# A minibinder against an HK97 gp10 family phage protein

A phenylalanine on one of the target's helices stood out at this site, ringed by hydrophobic side chains from the binder. The target was an HK97 gp10 family phage protein from an Actinomycetota bacterium, possibly a single domain of it, and the binder was a 63-residue, three-helix minibinder.

Target sequence: MDDPREYENLGPTEQAALRAWIEVAMKPAGRVGPSTSYVMKHDFEAAGGFYVSNGAFKGAMLDAGYKPVKRSDQNWRFRQRPTNKHADGYSYYHPLPNDNGPGVRKFKDLAEQVRAGRAS

Starting binder: MTKEEAEEELIKRIESYIKENRFPSDEELKELVQLIKIAGNEKLFPIVLGILQPLEARIKEQR

A model of the two together, with the target as the first chain:
């Protein structure tokens, strides 16, 4: 469950999705980030992602070019920081339910229109 | 277009928006929805949504 090679067990679409989330949700930093790999995998899952093991997430971080602070740790930390902030410092890696901007709202509306038209 | 081709195109577009730090236009959003429909994979909608939300927030904070 903690082997970074578990990333290789994800299909190409799953690998790409996980990598895309990492790219958008965080950026390299000089300081060690606030969360371990175990916490960050749960943030990905909460953001609309799918289940990934701690190992698969660690592997995705390696593939994205991040290096763990200490490889012997079960749960890895990295020099990175979240790209998003919430008011009052709440959770940095996934949106709160109320954080949808107008573009995201448009996407959701369009998806619903297509689903409704398909159902008709 | 095959289901596999639609998935590949969807991912390619998402990667380009992230790399360019650009939110898709209304027409591009329509195209993404159609690609998800063609791909027929119910998991893709929440996945794409989970990427677009922080992308939009990131761009807004920079401007």
């Amino acid at each position: 469950m903690d082997d970074p090679r578990e990333y290789e067990n994800l299909g190409p679409t799953e690998q790409a999705a996980l990598r895309a989330w990492i790219e958008v949700a965080m950026k390299p930093a000089g300081r060690v980030g606030p969360s371990t790999s175990y916490v960050m995998k749960h943030d990905f899952e909460a953001a609309g992602g799918f289940y990934v093991s701690n190992g698969a997430f660690k592997g995705a971080m390696l593939d994205a070019g991040y290096k763990p602070v200490k490889r012997s740790d079960q749960n890895w930390r990295f020099r990175q920081r979240p790209t998003n902030k919430h008011a009052d410092g709440y959770s940095y890696y996934h949106p709160l339910p109320n954080d949808n901007g107008p573009g995201v709202r448009k996407f959701k509306d369009l998806a619903e229109q297509v689903r409704a038209g398909r159902a008709s | 277009m095959t289901k596999e081709e639609a998935e590949e195109e969807l991912i390619k577009r998402i990667e380009s928006y992230i790399k360019e730090n650009r939110f898709p236009s209304d027409e591009e959003l329509k195209e993404l929805v159609q690609l998800i429909k063609i791909a027929g994979n119910e998991k893709l909608f929440p996945i794409v949504l989970g990427i677009l939300q922080p992308l939009e927030a990131r761009i807004k904070e920079q401007r």

That phenylalanine, target F107, met binder helices 2 and 3, while binder helix 1 lay along target T13 to V24. All structures and effects on binding described here were computed, with none measured in an experiment. A script chose the mutations, and each mutant was built from and compared with the reference, the best design up to that point.

## E15R/K37E

In simulations of the complex, E15R/K37E was predicted to bind more favorably than the starting design, and it became the reference. On binder helix 1, E15 had only grazed target A16, whereas R15 formed a salt bridge with target E23, despite the nearby positive charge of target R19. On helix 2, E37 kept the lysine's contact with target V114 and added a salt bridge to target R118. Both reversals supplied a complementary charge, so either could have contributed.

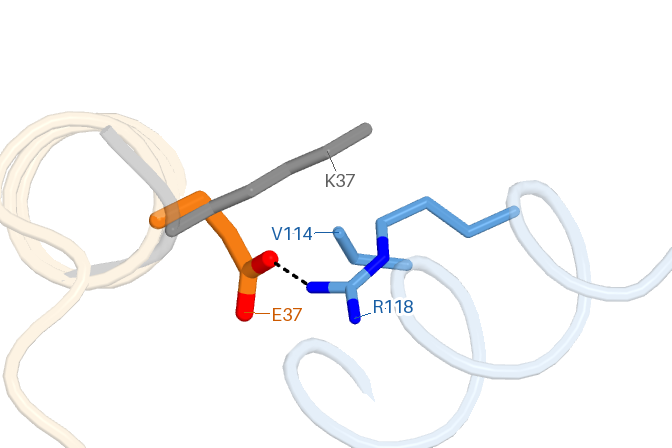
K37E beside target V114 and R118, with the old side chain gray, the new one orange and target residues blue. Here and below, any dashes link polar atoms that lie close in one sampled model; some don't hold up in repeat predictions, and the text doesn't count them.

## I51V/Q53W

With I51V/Q53W, predicted binding dropped sharply. On binder helix 3, Q53 had touched target P95 and V104 and hydrogen-bonded to target N100. Tryptophan reached further, to target P97 and D99, but lost that bond. The smaller V51 settled against target A20, which isoleucine had only brushed. Broader contact may have been a poor exchange for a well-placed amide, although the two mutations were not separated.

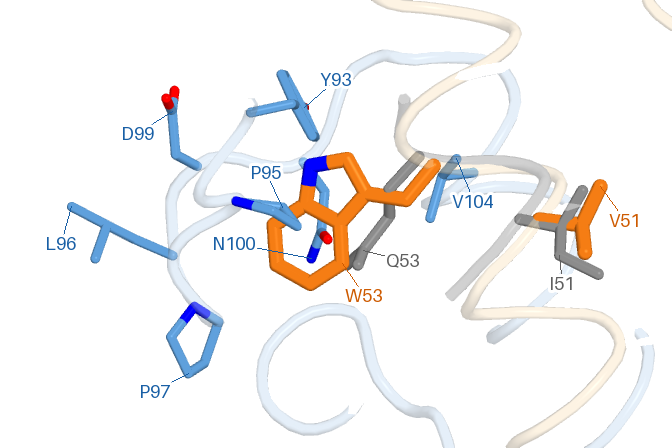
Q53W and I51V, with target residues including P95, P97, D99, N100 and V104.

## L52D/L55I

Predicted engagement with the target faded severely in L52D/L55I, for which no reliable binding arrangement emerged. Binder L52 had rested against target F107, and binder L55 against target V24, both from helix 3. Burying aspartate beside an aromatic ring is costly, and beta-branched isoleucine suits helices less well than leucine. These remained inferences, since the new contacts were unknown.

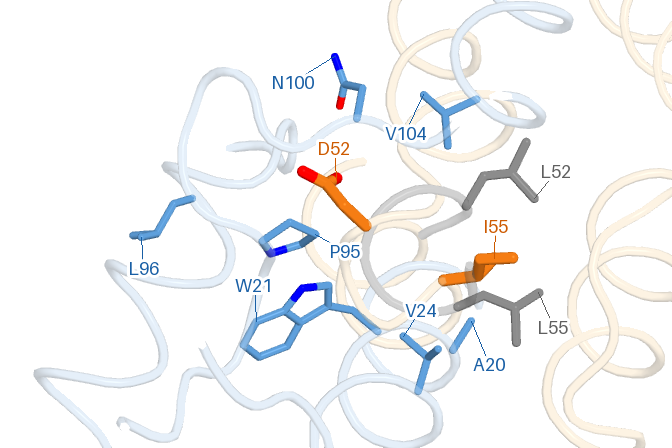
L52D/L55I laid onto the reference pose, near target A20, W21, V24, P95 and V104.

## I18K/E56S

Once I18K/E56S was present, the binder's predicted hold loosened drastically, and its placement was again uncertain. On binder helix 1, I18 had covered target A20, E23 and V24, a largely nonpolar patch ill suited to lysine. On helix 3, E56 had hydrogen-bonded to the backbone of target G103 and V104. Carboxylates suit the exposed amides at the start of a helix, and serine was probably too short to substitute.

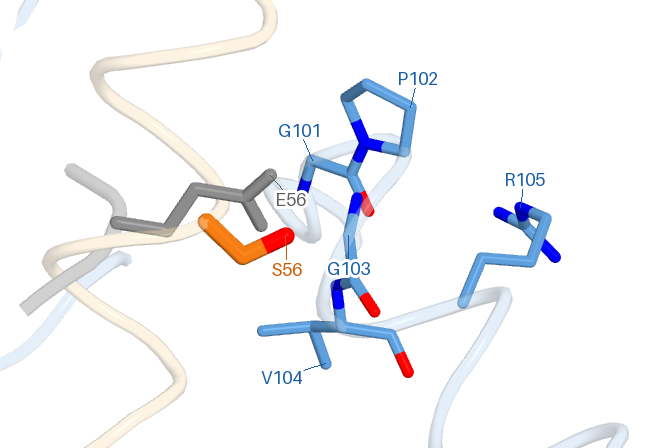
E56S laid onto the reference pose, beside target G101 to R105.

## L29F/K30P

The L29F/K30P mutant was predicted to bind less favorably than the reference. On binder helix 2, F29 retained leucine's partners, target K106 and F107, but P30 lost the contact with target L110. Further along, binder I36 left target F107 and binder E37 left target V114. Proline lacks the amide hydrogen a helix needs, so it may have disturbed this whole stretch.

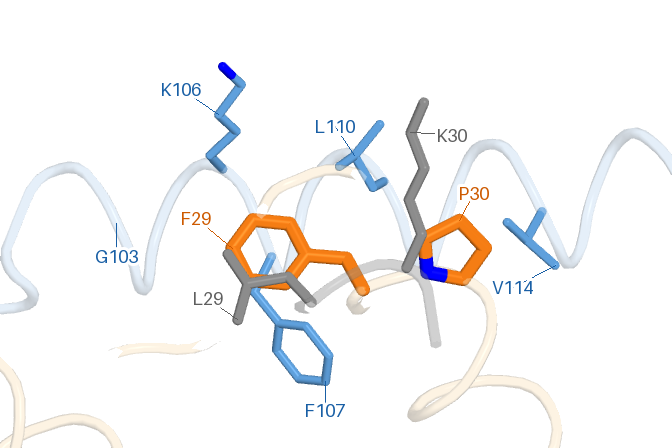
L29F/K30P near target K106, F107, L110 and V114.

## R15G/I36F

R15G/I36F brought a steep fall in computed binding. Glycine removed the salt bridge from binder helix 1 to target E23 and made no lasting contact of its own; its flexibility also tends to weaken helices. On helix 2, F36 met target F107 just as isoleucine had, so the larger ring found no new partner.

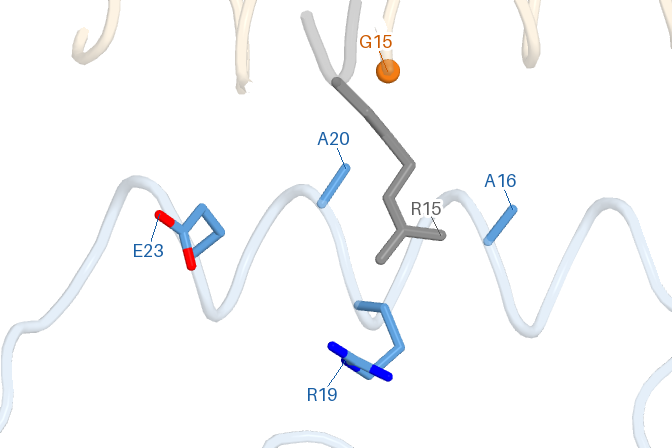
R15G opposite target A16, R19, A20 and E23.

## V33T/L52F

The V33T/L52F mutant was expected to engage the target more weakly. From binder helix 2, V33 had nestled among target F107, L110, A111 and V114. Threonine, similar in shape but polar, kept only F107 and L110. Binder F52 still touched target F107, but binder L49 no longer did, and the salt bridge to target R118 disappeared. Both added polarity and added bulk could have upset this hydrophobic cluster.

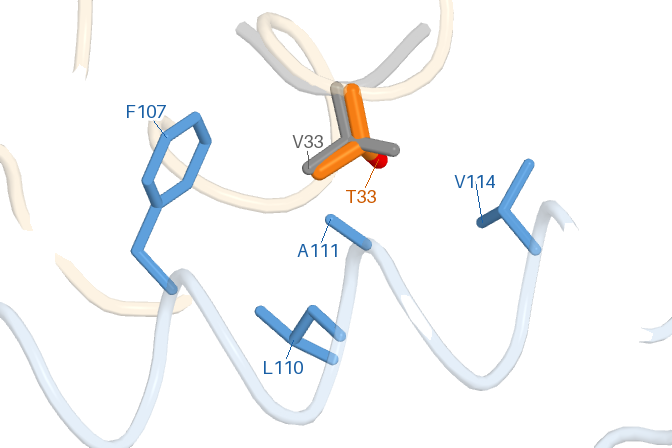
V33T among target F107, L110, A111 and V114.

## E7S/R15W

Carrying E7S/R15W, the binder had a far looser predicted hold. On binder helix 1, shortening E7 to serine removed a hydrogen bond to target T13. W15 spread over target R19, A20 and E23 and hydrogen-bonded to the backbone of target A16, but could not form arginine's salt bridge. The bridge to target R118 also went. The ring's extra contact apparently did not cover these losses.

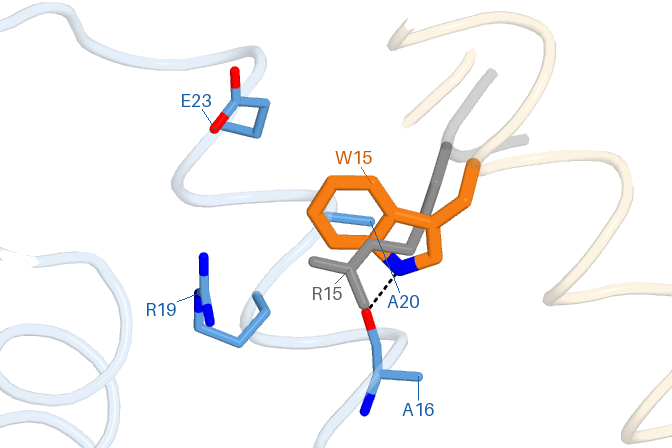
R15W beside target A16, R19, A20 and E23.

## I47Y/V48Y

In the simulated complex, I47Y/V48Y was predicted to bind less well than the reference. On binder helix 3, Y47 kept isoleucine's contacts with target A17 and F50, reached target T13 and hydrogen-bonded to target E14. However, Y48 scarcely met target F107, against which valine had rested, and binder F45 lost that ring too. Losses around F107 may have outweighed the new bond.

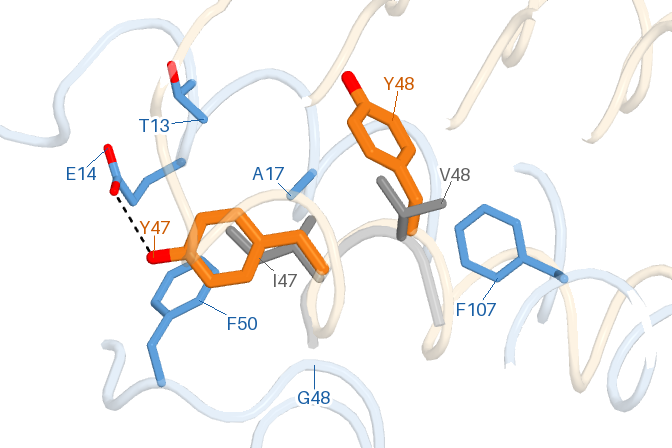
I47Y/V48Y with target T13, E14, A17, F50 and F107.

## F45Y/E61M

With F45Y/E61M, modelled binding held about steady, and the reference was kept. Early in binder helix 3, F45 had touched target F107, K108 and A111, whereas tyrosine lay against A111 and R115. Near the helix's far end, M61 kept contact with target N84 but lost glutamate's hydrogen bond to the backbone of target K85. A new salt bridge from binder E42 to target R118 may have compensated.

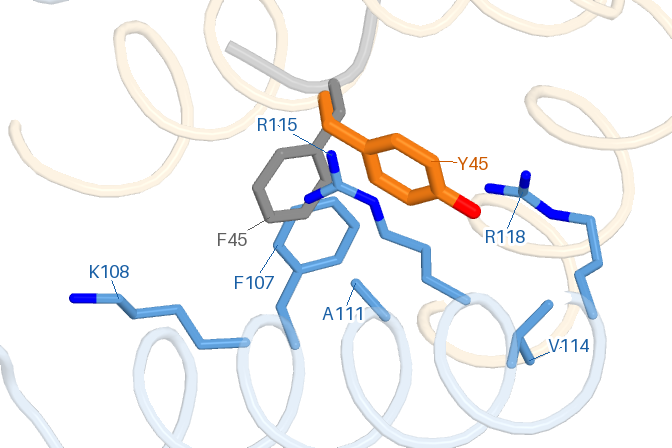
F45Y near target F107, K108, A111 and R115.

## K30Y/E61Y

Computed engagement remained much the same in K30Y/E61Y, which was not carried forward. Binder Y30 rested on target L110 as lysine had, suggesting that either a ring or an aliphatic chain could serve there. Binder Y61 gave up the contacts with target N84 and K85. Together with the methionine mutant, this suggested that E61 contributed little.

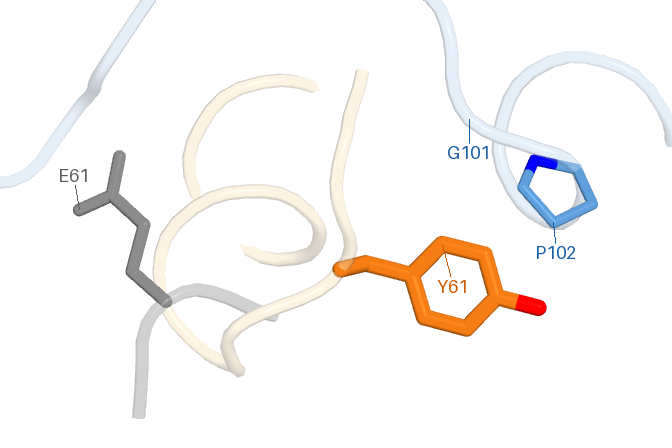
E61Y with target G101 and P102, the old binder laid onto the new pose.

## G50A/I51T

With G50A/I51T in place, the predicted hold loosened. On binder helix 3, G50 had skimmed target W21 and A47, and alanine now pressed against target A47 and G48. Binder T51 met target A20 and W21 more fully than isoleucine had, but binder P54 lost target P95 and the bridge to target R118 broke. The local contacts did not explain the decline, though a methyl in tight quarters or a hydroxyl on a nonpolar patch could have been responsible.

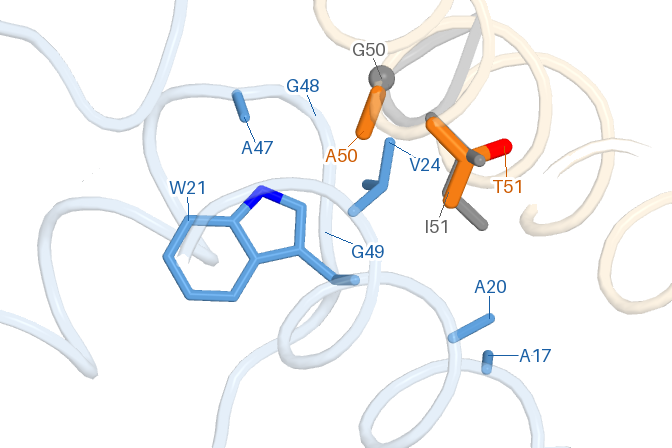
I51T and G50A near target A20, W21, A47 and G48.

## F45L/R58E

Simulations predicted that F45L/R58E would bind far less favorably than the reference. Binder L45 retained target F107 and A111 but lost K108. Late in binder helix 3, R58 had touched target V24 and T83 and hydrogen-bonded to the backbones of target E23 and N84. Glutamate only brushed target K27 and T83. Its carboxylate cannot donate a hydrogen bond to a backbone carbonyl, which plausibly accounted for part of the loss.

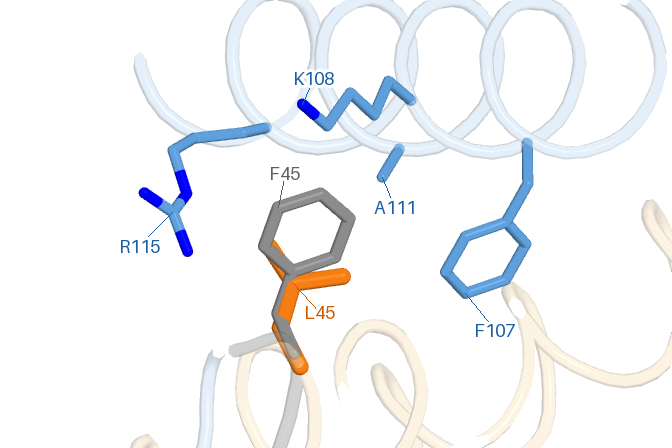
F45L beside target F107, K108, A111 and R115.

## I11M/P54Q

I11M/P54Q raised computed binding and became the reference, retaining E15R/K37E. On binder helix 1, the longer, flexible M11 touched target A17 as well as A16. On helix 3, Q54 kept proline's partners, target V24 and P95, and added A25 and Y93. Binder K43 also gained a salt bridge to target E14. Removing a proline may have steadied the helix, but neither mutation was tested alone.

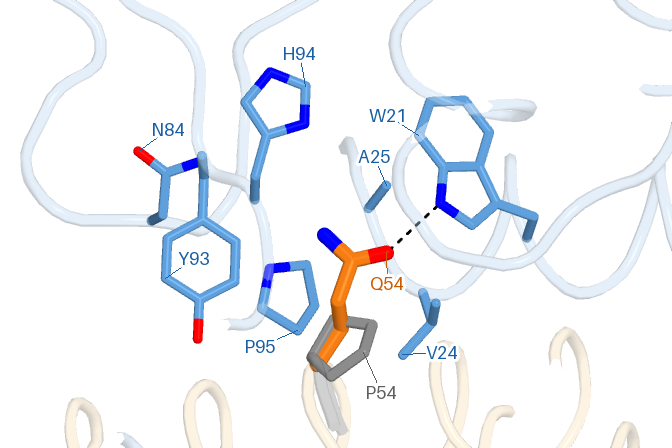
P54Q among target V24, A25, Y93 and P95.

## E7R/Q54W

The E7R/Q54W mutant's predicted engagement faded markedly. Binder R7 preserved the hydrogen bond to target T13 and also touched target P12. Binder W54 kept target V24, A25 and Y93 but lost P95. Elsewhere, the backbone hydrogen bond between binder I47 and target G48 vanished, hinting that the bulky indole had displaced helix 3.

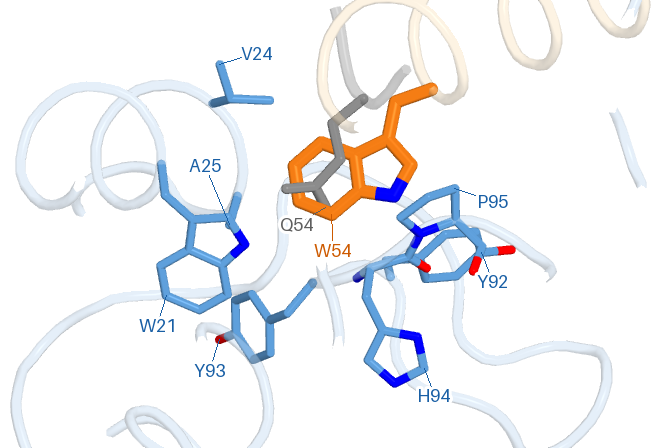
Q54W near target V24, A25, Y93 and P95.

## F23L/V48L

Given F23L/V48L, the binder's modelled hold slackened. From the loop after binder helix 1, F23 had covered target G103 and V104; leucine made no lasting contact, and binder E56 lost its bond to G103. Binder L48 also left target F107. Both replacements were hydrophobic, so shape and reach seemed to matter here.

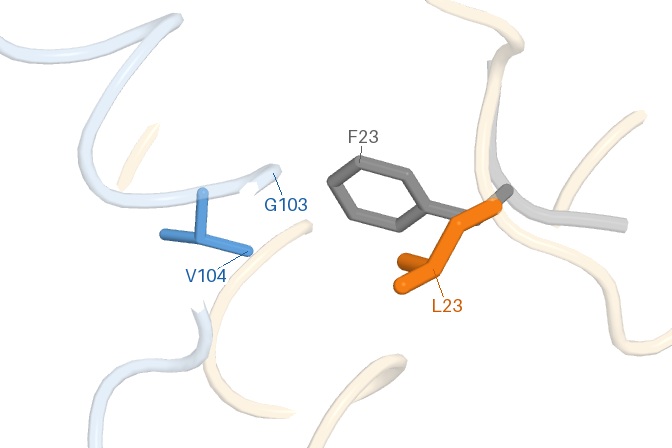
F23L beside target G103 and V104.

## L29Q/R63Q

In simulations, L29Q/R63Q was predicted to bind about as favorably as the reference, which stayed in place. Binder Q29 lost target K106 but still touched target F107 and hydrogen-bonded to its backbone. Binder I36 and L49 left F107, while binder L32 joined it and binder D26 formed a salt bridge with target K106, so gains and losses may have balanced. At the binder's C terminus, neither R63 nor Q63 made a persistent contact.

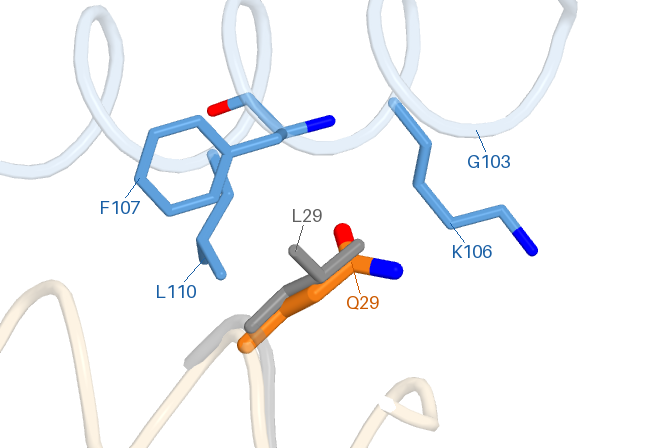
L29Q near target G103, K106, F107 and L110.

## The resulting design: I11M/E15R/K37E/P54Q

The best design overall carried I11M/E15R/K37E/P54Q. It had a confidently modelled interface and was predicted to bind better than the start.

Final binder: MTKEEAEEELMKRIRSYIKENRFPSDEELKELVQLIEIAGNEKLFPIVLGILQQLEARIKEQR

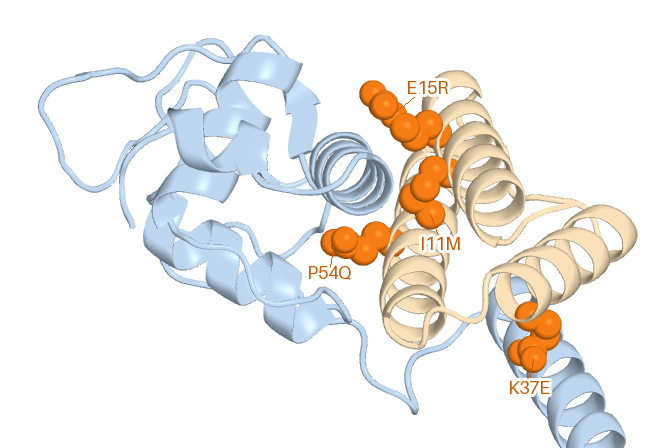
The whole final complex, with the target pale blue, the binder pale orange and side chains that differ from the start as orange spheres.

## What the target wanted from a binder

Mutations always came in pairs, so preferences at single positions remained inferences. The predictions favored a fitted hydrophobic cluster around target F107, including binder V33, V48 and L52, with an aromatic residue at binder position 45. They also favored binder F23 over target G103 and V104, and binder I18 and L55 against target V24. Slender, flexible M11 and Q54 suited target A16/A17 and A25/Y93, respectively.

The favored polar residues had specific partners: binder R15 with target E23, binder E37 with target R118, binder Q53 with target N100, and binder E56 and R58 with the target backbone. Binder E7, beside target T13, was also best left unchanged. Binder positions 29, 30, 61 and 63 tolerated some substitution.

The predictions disfavored mutants that put charge or polarity at binder positions 18, 33, 51 or 52, proline at 30, glycine at 15, larger side chains at 48 or 50, or tryptophan at 15, 53 or 54. Keeping well-matched hydrogen bonds, salt bridges and close hydrophobic fits was generally favored over simply touching more of the target.